An arginine sits at the heart of this site, lying against acidic side chains on the binder's middle helix. It belongs to the target, a sensor of an ECF-type sigma factor from Chitinophagales, whose sequence here may be a single domain. The binder is an 85-residue, three-helix minibinder. All structures and outcomes below are computed predictions, and none comes from an assay.

Target: MRKKCVMVIVSILLLSNLSKAQSQTKLTRDIESQRIAFITEQLNLSPQEAQQFWPVYNKYRQDLASLRSNRAVKLLEPNVNFDKYTDEQISKLMENELNYKQKELDLNREYNEEFKEVLPIKKVAQLYRAEQLFKVYIIKGNEPPARQNDPNSK

Starting binder: DEDEEILEDAEEALKHISKIALKLISDEDSDDALVDEFLDMLLDVAEENTDKITDEEKAKKLRSKAYSSYFILKDLRKEKKKKKK

Predicted starting complex, target first:
């Protein structure tokens, strides 16, 4: 089954449209497909809710990705030598991390209001929970959960 | 005892996250946003678990593994982008 990534196709055949590293492109699609399925199941979205929710959620993910791309955690480097930095440089590096965390919180607050406009408040809370549970699922493994596809358990 | 269980679970998580991130980076058209998400998960594992570990040496070990993985993978992506140019 995982070996099917090699033959998925043939991503090398579709290089102009699909990556020739089809197993990695498939991995990206698999992860994102699992996220969508997990959120849809956890929130039990109606068709109307889904139509309004997904564009907002996708925009949230794009904005979060942009924020993450600029995260600088220089002070956490192994073997960092503080003697190579001025006090002002260290202060700026610390402030950059604090600014990142503040921007992340601000983004989450902004989108919490956006989600409340397209979902009932209980489903907004379920979204938060679903994202936390999906993170735990990914941290424990990148395969689909056996519990949901467990025809013969174990 | 309890510290060791937390450390082992966290180290296994770091290993798994790193494997996924490496596979994503190896993609010819790597998804930088998804890579960045997994890189942030490495930092999250360290942050969420080192405060629970009472043995400072084990906490330091976990932080070191998480941060080393983070920077190694960031450097790997940077090197791959140089080859693409």
């Amino acid at each position: 089954m995982r070996k099917k990534c090699v033959m998925v196709i043939v991503s090398i055949l579709l290089l102009s449209n699909l990556s020739k590293a089809q197993s990695q492109t498939k991995l990206t699609r698999d992860i994102e497909s699992q996220r969508i399925a997990f959120i849809t199941e956890q929130l039990n979205l109606s068709p109307q809710e889904a139509q309004q929710f997904w564009p907002v959620y996708n925009k949230y993910r794009q904005d979060l990705a942009s924020l993450r791309s600029n995260r600088a955690v220089k002070l956490l480097e192994p073997n960092v030598n503080f003697d190579k930095y001025t006090d002002e440089q260290i202060s700026k590096l610390m402030e950059n991390e604090l600014n990142y965390k503040q921007k992340e919180l601000d983004l989450n607050r902004e989108y919490n209001e956006e989600f409340k406009e397209v979902l009932p408040i209980k489903k907004v809370a379920q979204l938060y929970r679903a994202e936390q549970l999906f993170k735990v699922y990914i941290i424990k493994g990148n395969e689909p959960p056996a519990r949901q596809n467990d025809p013969n358990s174990k | 005892d309890e510290d060791e269980e937390i450390l082992e679970d966290a180290e296994e998580a770091l290993k798994h996250i790193s494997k996924i991130a490496l596979k994503l980076i190896s993609d010819e058209d790597s998804d930088d946003a998804l890579v960045d998400e997994f890189l942030d998960m490495l930092l999250d594992v360290a942050e969420e678990n080192t405060d629970k570990i009472t043995d400072e040496e084990k906490a330091k070990k976990l932080r070191s593994k998480a941060y080393s993985s983070y920077f190694i993978l960031k450097d790997l992506r940077k090197e791959k982008k140089k080859k693409k140019k």

That arginine is Arg68, and its binder partners are Glu37 and Asp40. Also on helix 2, the binder's Leu34, Phe38 and Met41 cover a patch around target Ile31 and Ile138. Helix 1 meets target Leu27 and Ile139, while aromatics on helix 3 lean on the target loop from Val73 to Pro78. Each round mutates the running best, initially this starting binder.

Round 1 changes Leu34 to Trp, Glu47 to Val and Phe71 to His. Leu34 rests on target Thr28 and Ile31, Glu47 forms a salt bridge with target Lys101, and Phe71 lies along the target loop. The predicted effect on binding is strongly negative. The variant cannot be placed reliably on the target. Crowding, a lost charge pair and a more polar ring are all plausible causes.

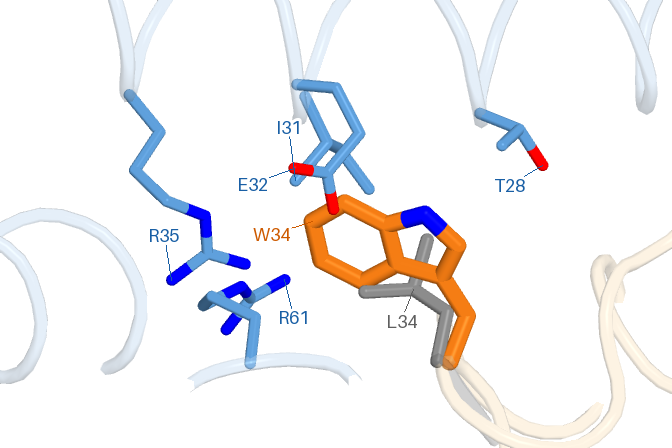
Leu34 to Trp laid onto the earlier pose, with the old side chain gray, the new one orange, and target Thr28, Ile31, Glu32, Arg35 and Arg61 blue. Dashes in these pictures mark polar contacts in a single prediction; some don't hold up in repeat predictions, and the text doesn't count them.

Round 2 combines Ala33 to Pro, Ser68 to Thr and Lys74 to Asp. The originals only graze target Ala65, Pro78 and Arg71, respectively. Compared with the running best, this produces looser predicted binding. Pro33 and Thr68 keep those faint contacts, and Asp74 has no steady partner. Proline may strain helix 2, or the charge reversal may be costly.

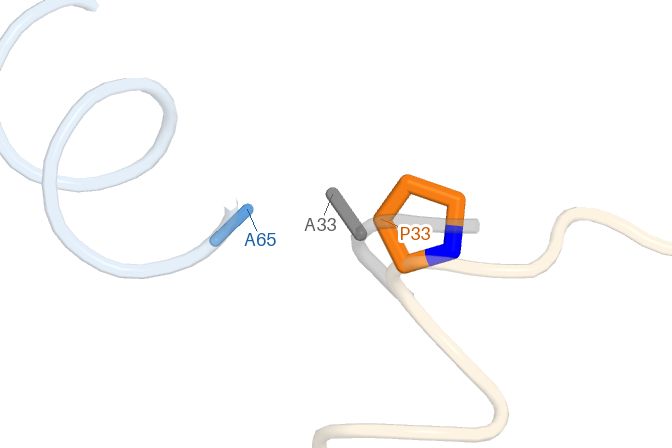
Ala33 to Pro beside target Ala65.

Round 3 tries Leu34 to Phe alone, over target Thr28 and Ile31. Modelled binding deteriorates sharply. The ring keeps both neighbors and reaches target Glu32, while binder Glu48 gains a salt bridge to target Lys135. More contact need not mean a better fit: this spot probably suits leucine's size and shape better than a rigid ring.

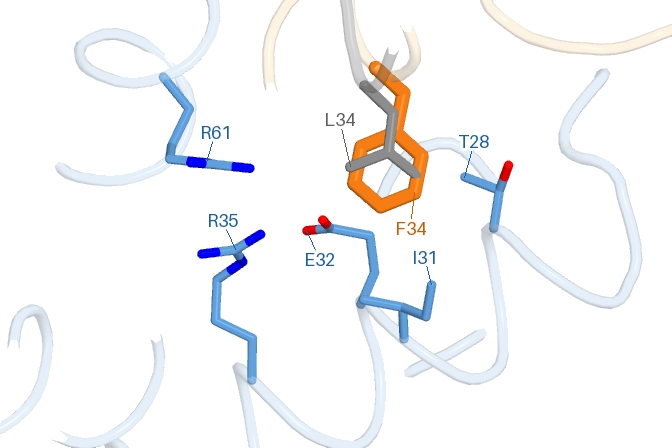
Leu34 to Phe among target Thr28, Ile31 and Glu32.

Round 4 takes Glu48 to Arg, at a helix 2 position that brushes target Lys135. Following the mutation, computed binding is essentially unaltered. The arginine skims target Gln132 instead, suggesting a position too peripheral for charge to matter much. It is not kept.

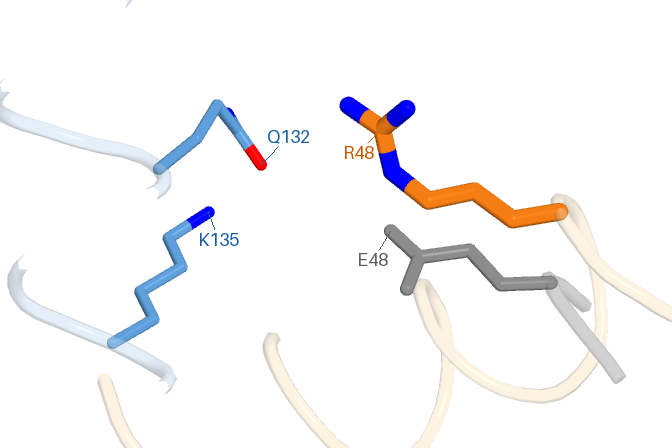
Glu48 to Arg near target Gln132 and Lys135.

Round 5 makes Glu28 to Lys, Leu34 to Phe and Phe38 to Met. Glu28, in a loop, has no stable partner, Leu34 meets target Thr28 and Ile31, and Phe38 spans target Ile31 and Ile138. The set reduces predicted affinity. Phe34 now touches target Thr28 and Glu32, and Met38 retains only target Ile138, so uncovering Ile31 may contribute. The loss is smaller than with Phe34 alone, perhaps because flexible methionine makes room for the ring.

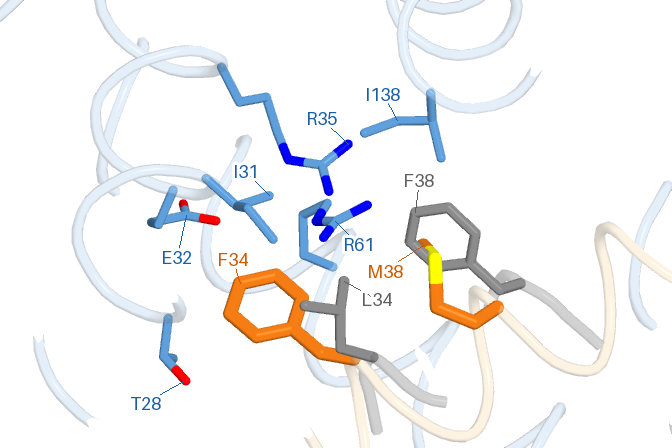
Leu34 to Phe and Phe38 to Met, with target Thr28, Ile31, Glu32 and Ile138.

Round 6 brings Asp27 to Trp, Ala33 to Pro and Glu47 to Gln. Loop residue Asp27 lies against target Gln24, Ala33 is near target Ala65, and Glu47 pairs with target Lys101. On this prediction, binding would be weaker. Trp27 hardly reaches its neighbor, Pro33 settles against Ala65, and Gln47 loses the salt bridge. New hydrogen bonds from binder Glu28 to target Thr25 and Thr28 apparently cannot compensate. Both the proline and the missing charge are suspects.

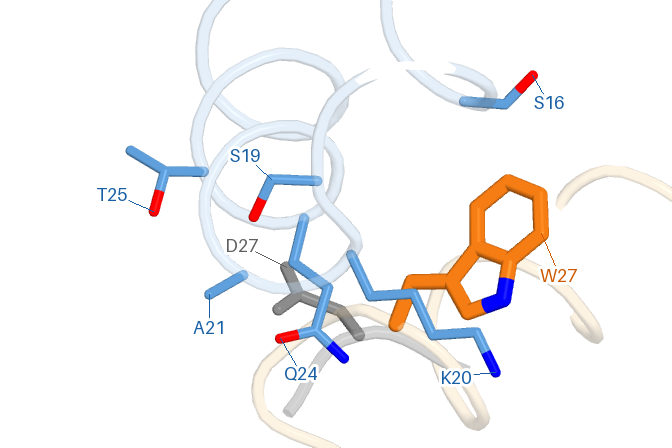
Asp27 to Trp near target Lys20, Gln24 and Thr25.

Round 7 changes Glu37 to Gln, Tyr67 to Lys and Lys74 to Arg. Besides lying against target Arg68, Glu37 forms salt bridges with target Arg35 and Arg61, close to the like-charged Glu32. Tyr67 touches target Leu76, and Lys74 grazes target Arg71. The computed effect is strongly negative, and no dependable pose emerges. Removing an acid from an arginine cluster is a likely cause, though losing the aromatic at 67 could also matter.

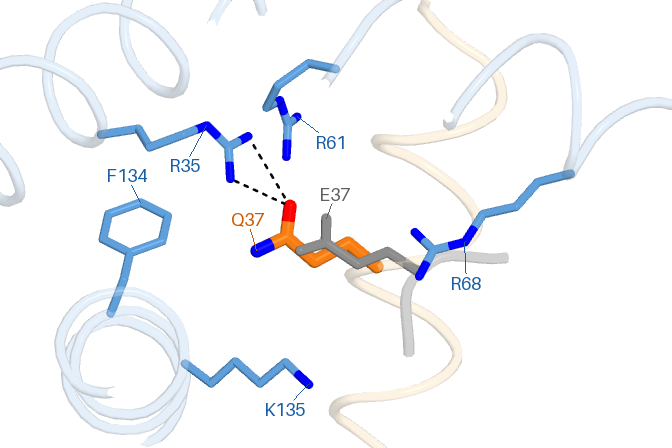
Glu37 to Gln with target Arg35, Arg61 and Arg68.

Round 8 combines Ile20 to Leu, Tyr67 to Phe and Phe71 to Trp. Ile20, on helix 1, lightly contacts target Leu27, Ile31 and Asn142, while both aromatics rest on the target loop. Against the running best, predicted binding is roughly equivalent. Leu20 stays marginal, Phe67 keeps target Leu76, and Trp71 adds hydrogen bonds to the backbone of target Val73 and Leu76. The loop seems to accept different aromatics, but nothing is carried forward.

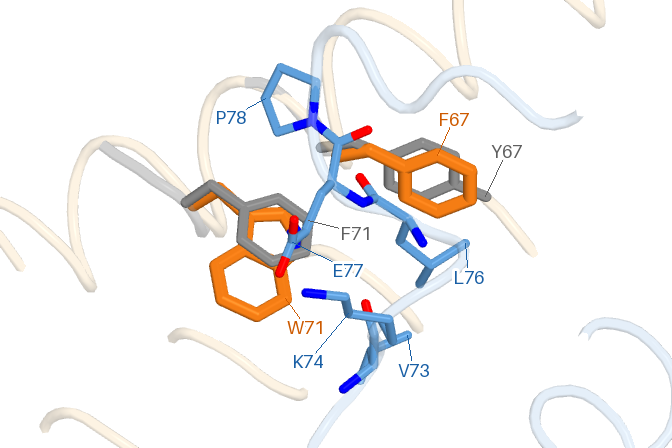
Phe71 to Trp and Tyr67 to Phe along target Val73, Leu76, Glu77 and Pro78.

Round 9 makes Asp27 to Leu, Glu37 to Asn and Asp44 to Ala. On the target, these acids meet Gln24, the arginine cluster and Lys135, respectively. Binding is expected to deteriorate badly, and the binder has no convincing placement. As in round 7, stripping negative charge from opposite a basic surface is the likely problem, although no single mutation is isolated.

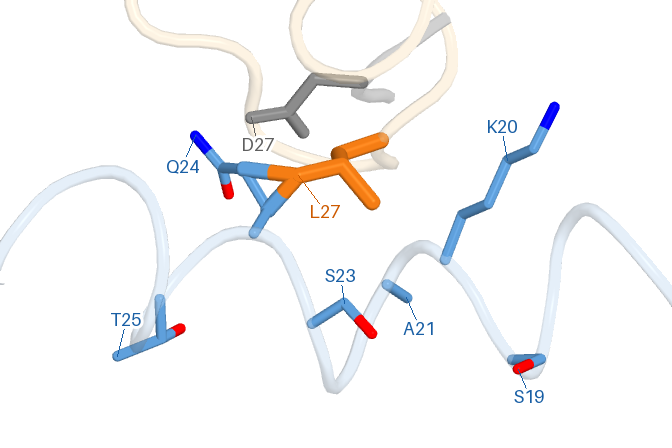
Asp27 to Leu near target Ser23, Gln24 and Thr25.

Round 10 tries Ala13 to Ser, where helix 1 just reaches target Ile139. Modelled binding is about the same afterward. Serine skims target Ile139 and Lys140, and binder Asp9 gains a salt bridge to that lysine. Swapping small residues at the rim probably changes too little, and Ala13 stays.

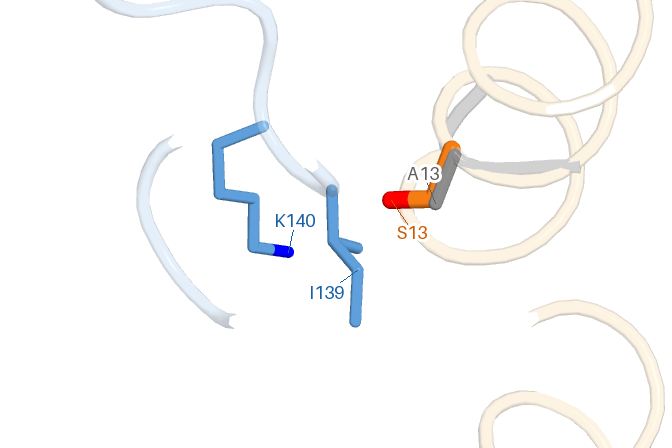
Ala13 to Ser beside target Ile139 and Lys140.

Round 11 brings His16 to Ser, Glu37 to Asp and Phe71 to Ile. His16 loosely borders target Ile138 through Gly141, Glu37 faces the arginines, and Phe71 covers the target loop. The mutations greatly reduce predicted affinity. Asp37 still pairs with the arginines, but the pose shifts, and binder Asp40 and Glu47 lose their bridges to target Arg71 and Lys101. Ile71 gives up target Leu76 and Pro78, while Ser16 makes little contact. The shorter acid may pull helix 2 out of register, though the lost ring could share the blame.

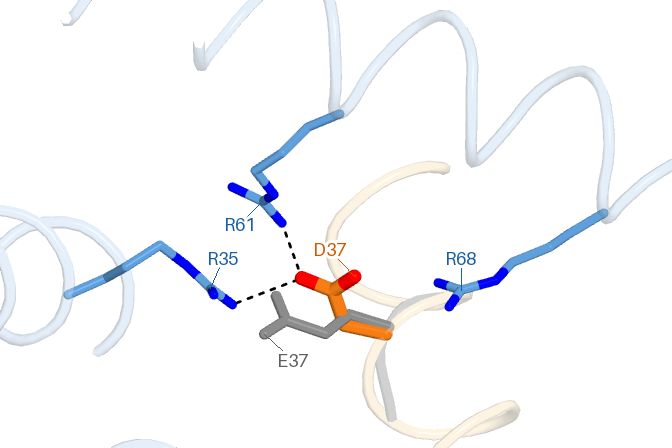
Glu37 to Asp, with the old binder laid onto the new pose, beside target Arg35, Arg61 and Arg68.

Round 12 changes only His16 to Asn, on helix 1 at the fringe of target Ile138 through Gly141. On this prediction, binding would be stronger. Asparagine settles against target Ile139 and Glu143 and hydrogen bonds to the latter. Its compact amide probably fits this helix end better than the imidazole. This variant becomes the running best.

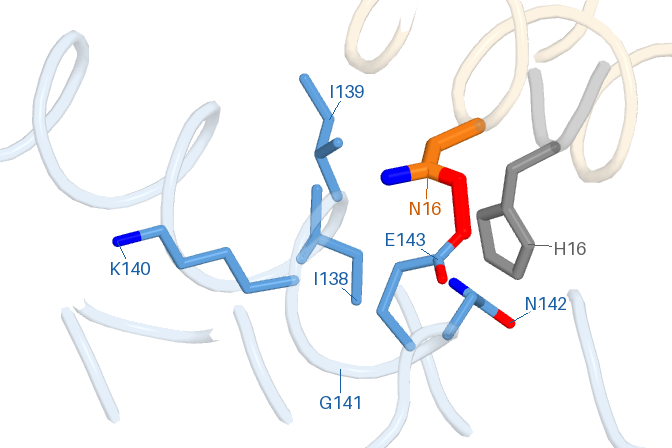
His16 to Asn with target Ile138 through Glu143.

Round 13 takes Ala13 to Asp, at a position that now lacks a steady target contact. The predicted effect is neutral. Aspartate leans on target Ile139 and forms a salt bridge with target Lys140. An exposed charge pair may only just repay the cost of shedding water, and the running best is unchanged.

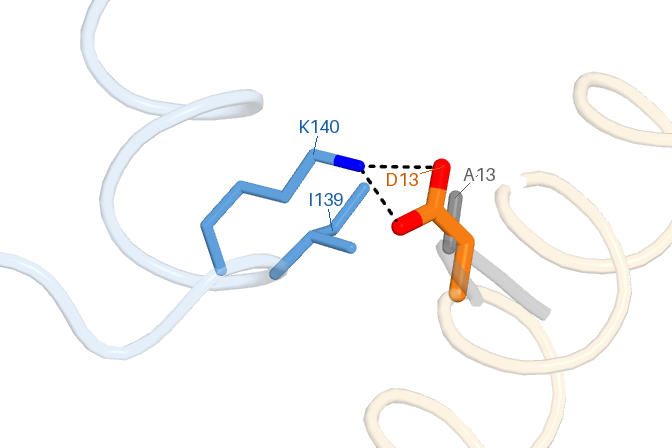
Ala13 to Asp beside target Ile139 and Lys140.

Round 14 combines Asp9 to Asn, Ala33 to Ser and Glu79 to Ile, one in each helix. Only Ala33 approaches the target, at Ala65. Relative to the running best, computed binding is looser. Ser33 remains marginal and the others still lack partners, so the contacts do not explain the drop.

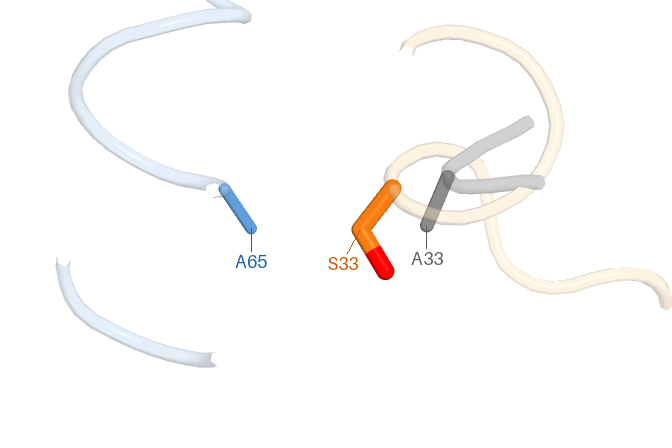
Ala33 to Ser beside target Ala65.

Round 15 tries Thr54 to Lys, in a binder loop away from the target. Predicted binding persists more or less unchanged. Lysine finds no partner either, which is presumably why it matters little. It is not retained.

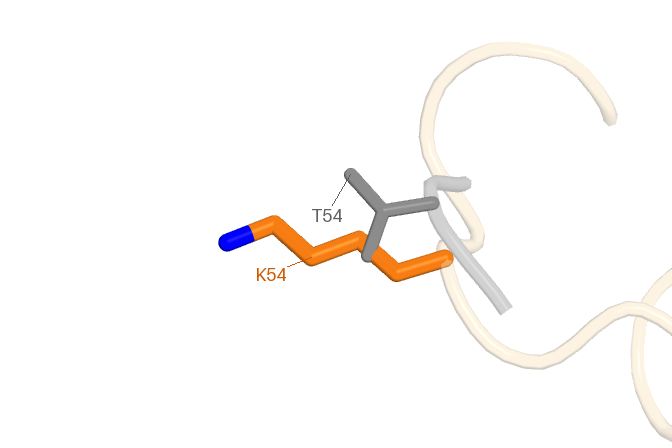
Thr54 to Lys, with no target residue close enough to draw.

Round 16 changes Asp29 to Glu. This loop residue lies against target Lys20 and hydrogen bonds to target Ser23. Following the mutation, modelled binding is practically unaltered. Glutamate touches Ser23 without the hydrogen bond, which suggests that the bond contributes little. Asp29 stays.

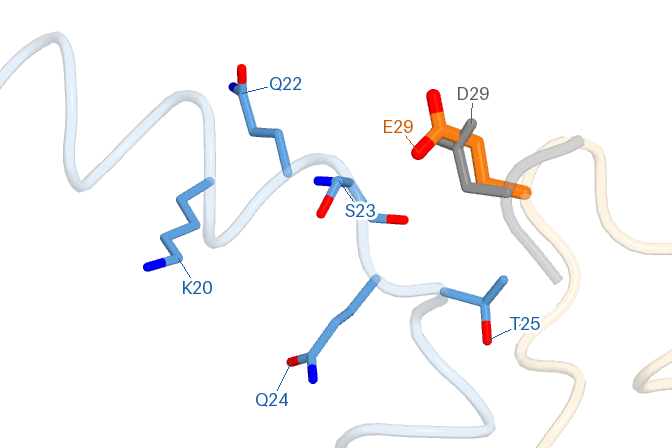
Asp29 to Glu near target Lys20 and Ser23.

Round 17 makes Ala13 to Asp, Asp27 to Glu and Tyr67 to Phe. In the running best, Ala13 has no stable partner, Asp27 hydrogen bonds to target Thr25, and Tyr67 touches target Leu76. Together, the mutations enhance predicted affinity, and all are kept. Asp13 meets target Ile139 and joins binder Asp9 in pairing with target Lys140. Glu27 holds Thr25 and also reaches target Leu27, hydrogen bonding to its backbone. Phe67 spreads across target Val73, Leu76, Glu77 and Pro78 as binder Phe71 cedes some of that surface. Asp13 was neutral alone and Phe67 was part of a neutral set, so the longer reach of Glu27 is a tempting explanation, but no variant isolates it.

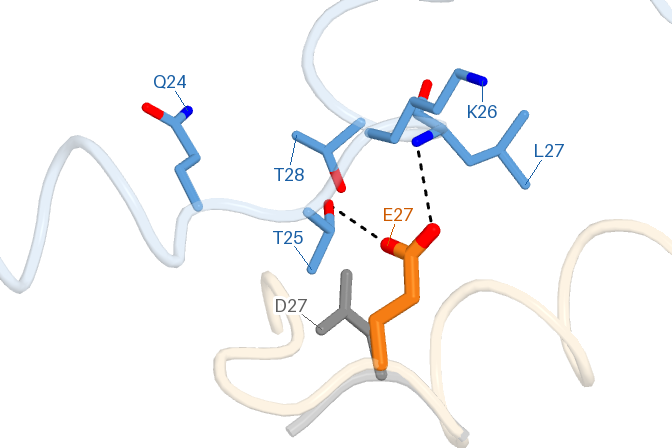
Asp27 to Glu with target Gln24 through Thr28.

This is the overall best design, predicted to bind far better than the start. It carries Ala13 to Asp, His16 to Asn, Asp27 to Glu and Tyr67 to Phe.

Final binder: DEDEEILEDAEEDLKNISKIALKLISEEDSDDALVDEFLDMLLDVAEENTDKITDEEKAKKLRSKAFSSYFILKDLRKEKKKKKK

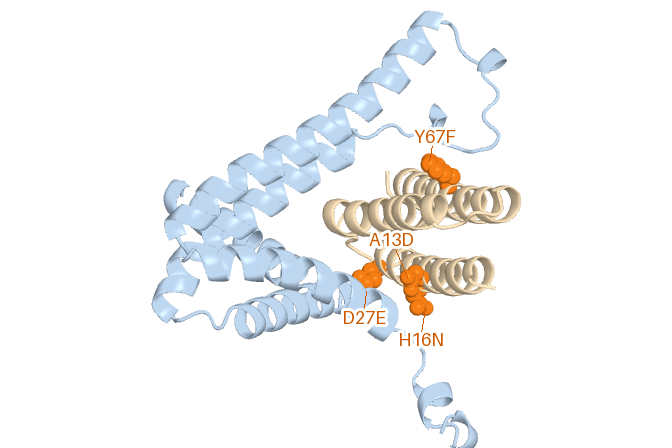
The final complex, with the target pale blue, the binder pale orange and side chains that differ from the start as orange spheres.

The predictions favor an acidic helix 2 against this basic target: binder Glu37 for target Arg35 and Arg61, Asp40 for target Arg68 and Arg71, Asp44 for target Lys135, and Glu47 for target Lys101. Beside those charges, they favor binder Leu34, Phe38 and Met41 over the target's isoleucines, and aromatics at 67 and 71 along its loop. At the binder's rim, Asn16 is the one individually supported gain, while Asp13, Glu27 and Phe67 are favored as a set.

The clearest thing to avoid is an aromatic ring at binder position 34. On less direct evidence, since these came with other mutations, the predictions also disfavor neutralizing the helix 2 salt bridges, shortening Glu37, putting proline at 33, and replacing the rings at 67 or 71 with polar or aliphatic side chains.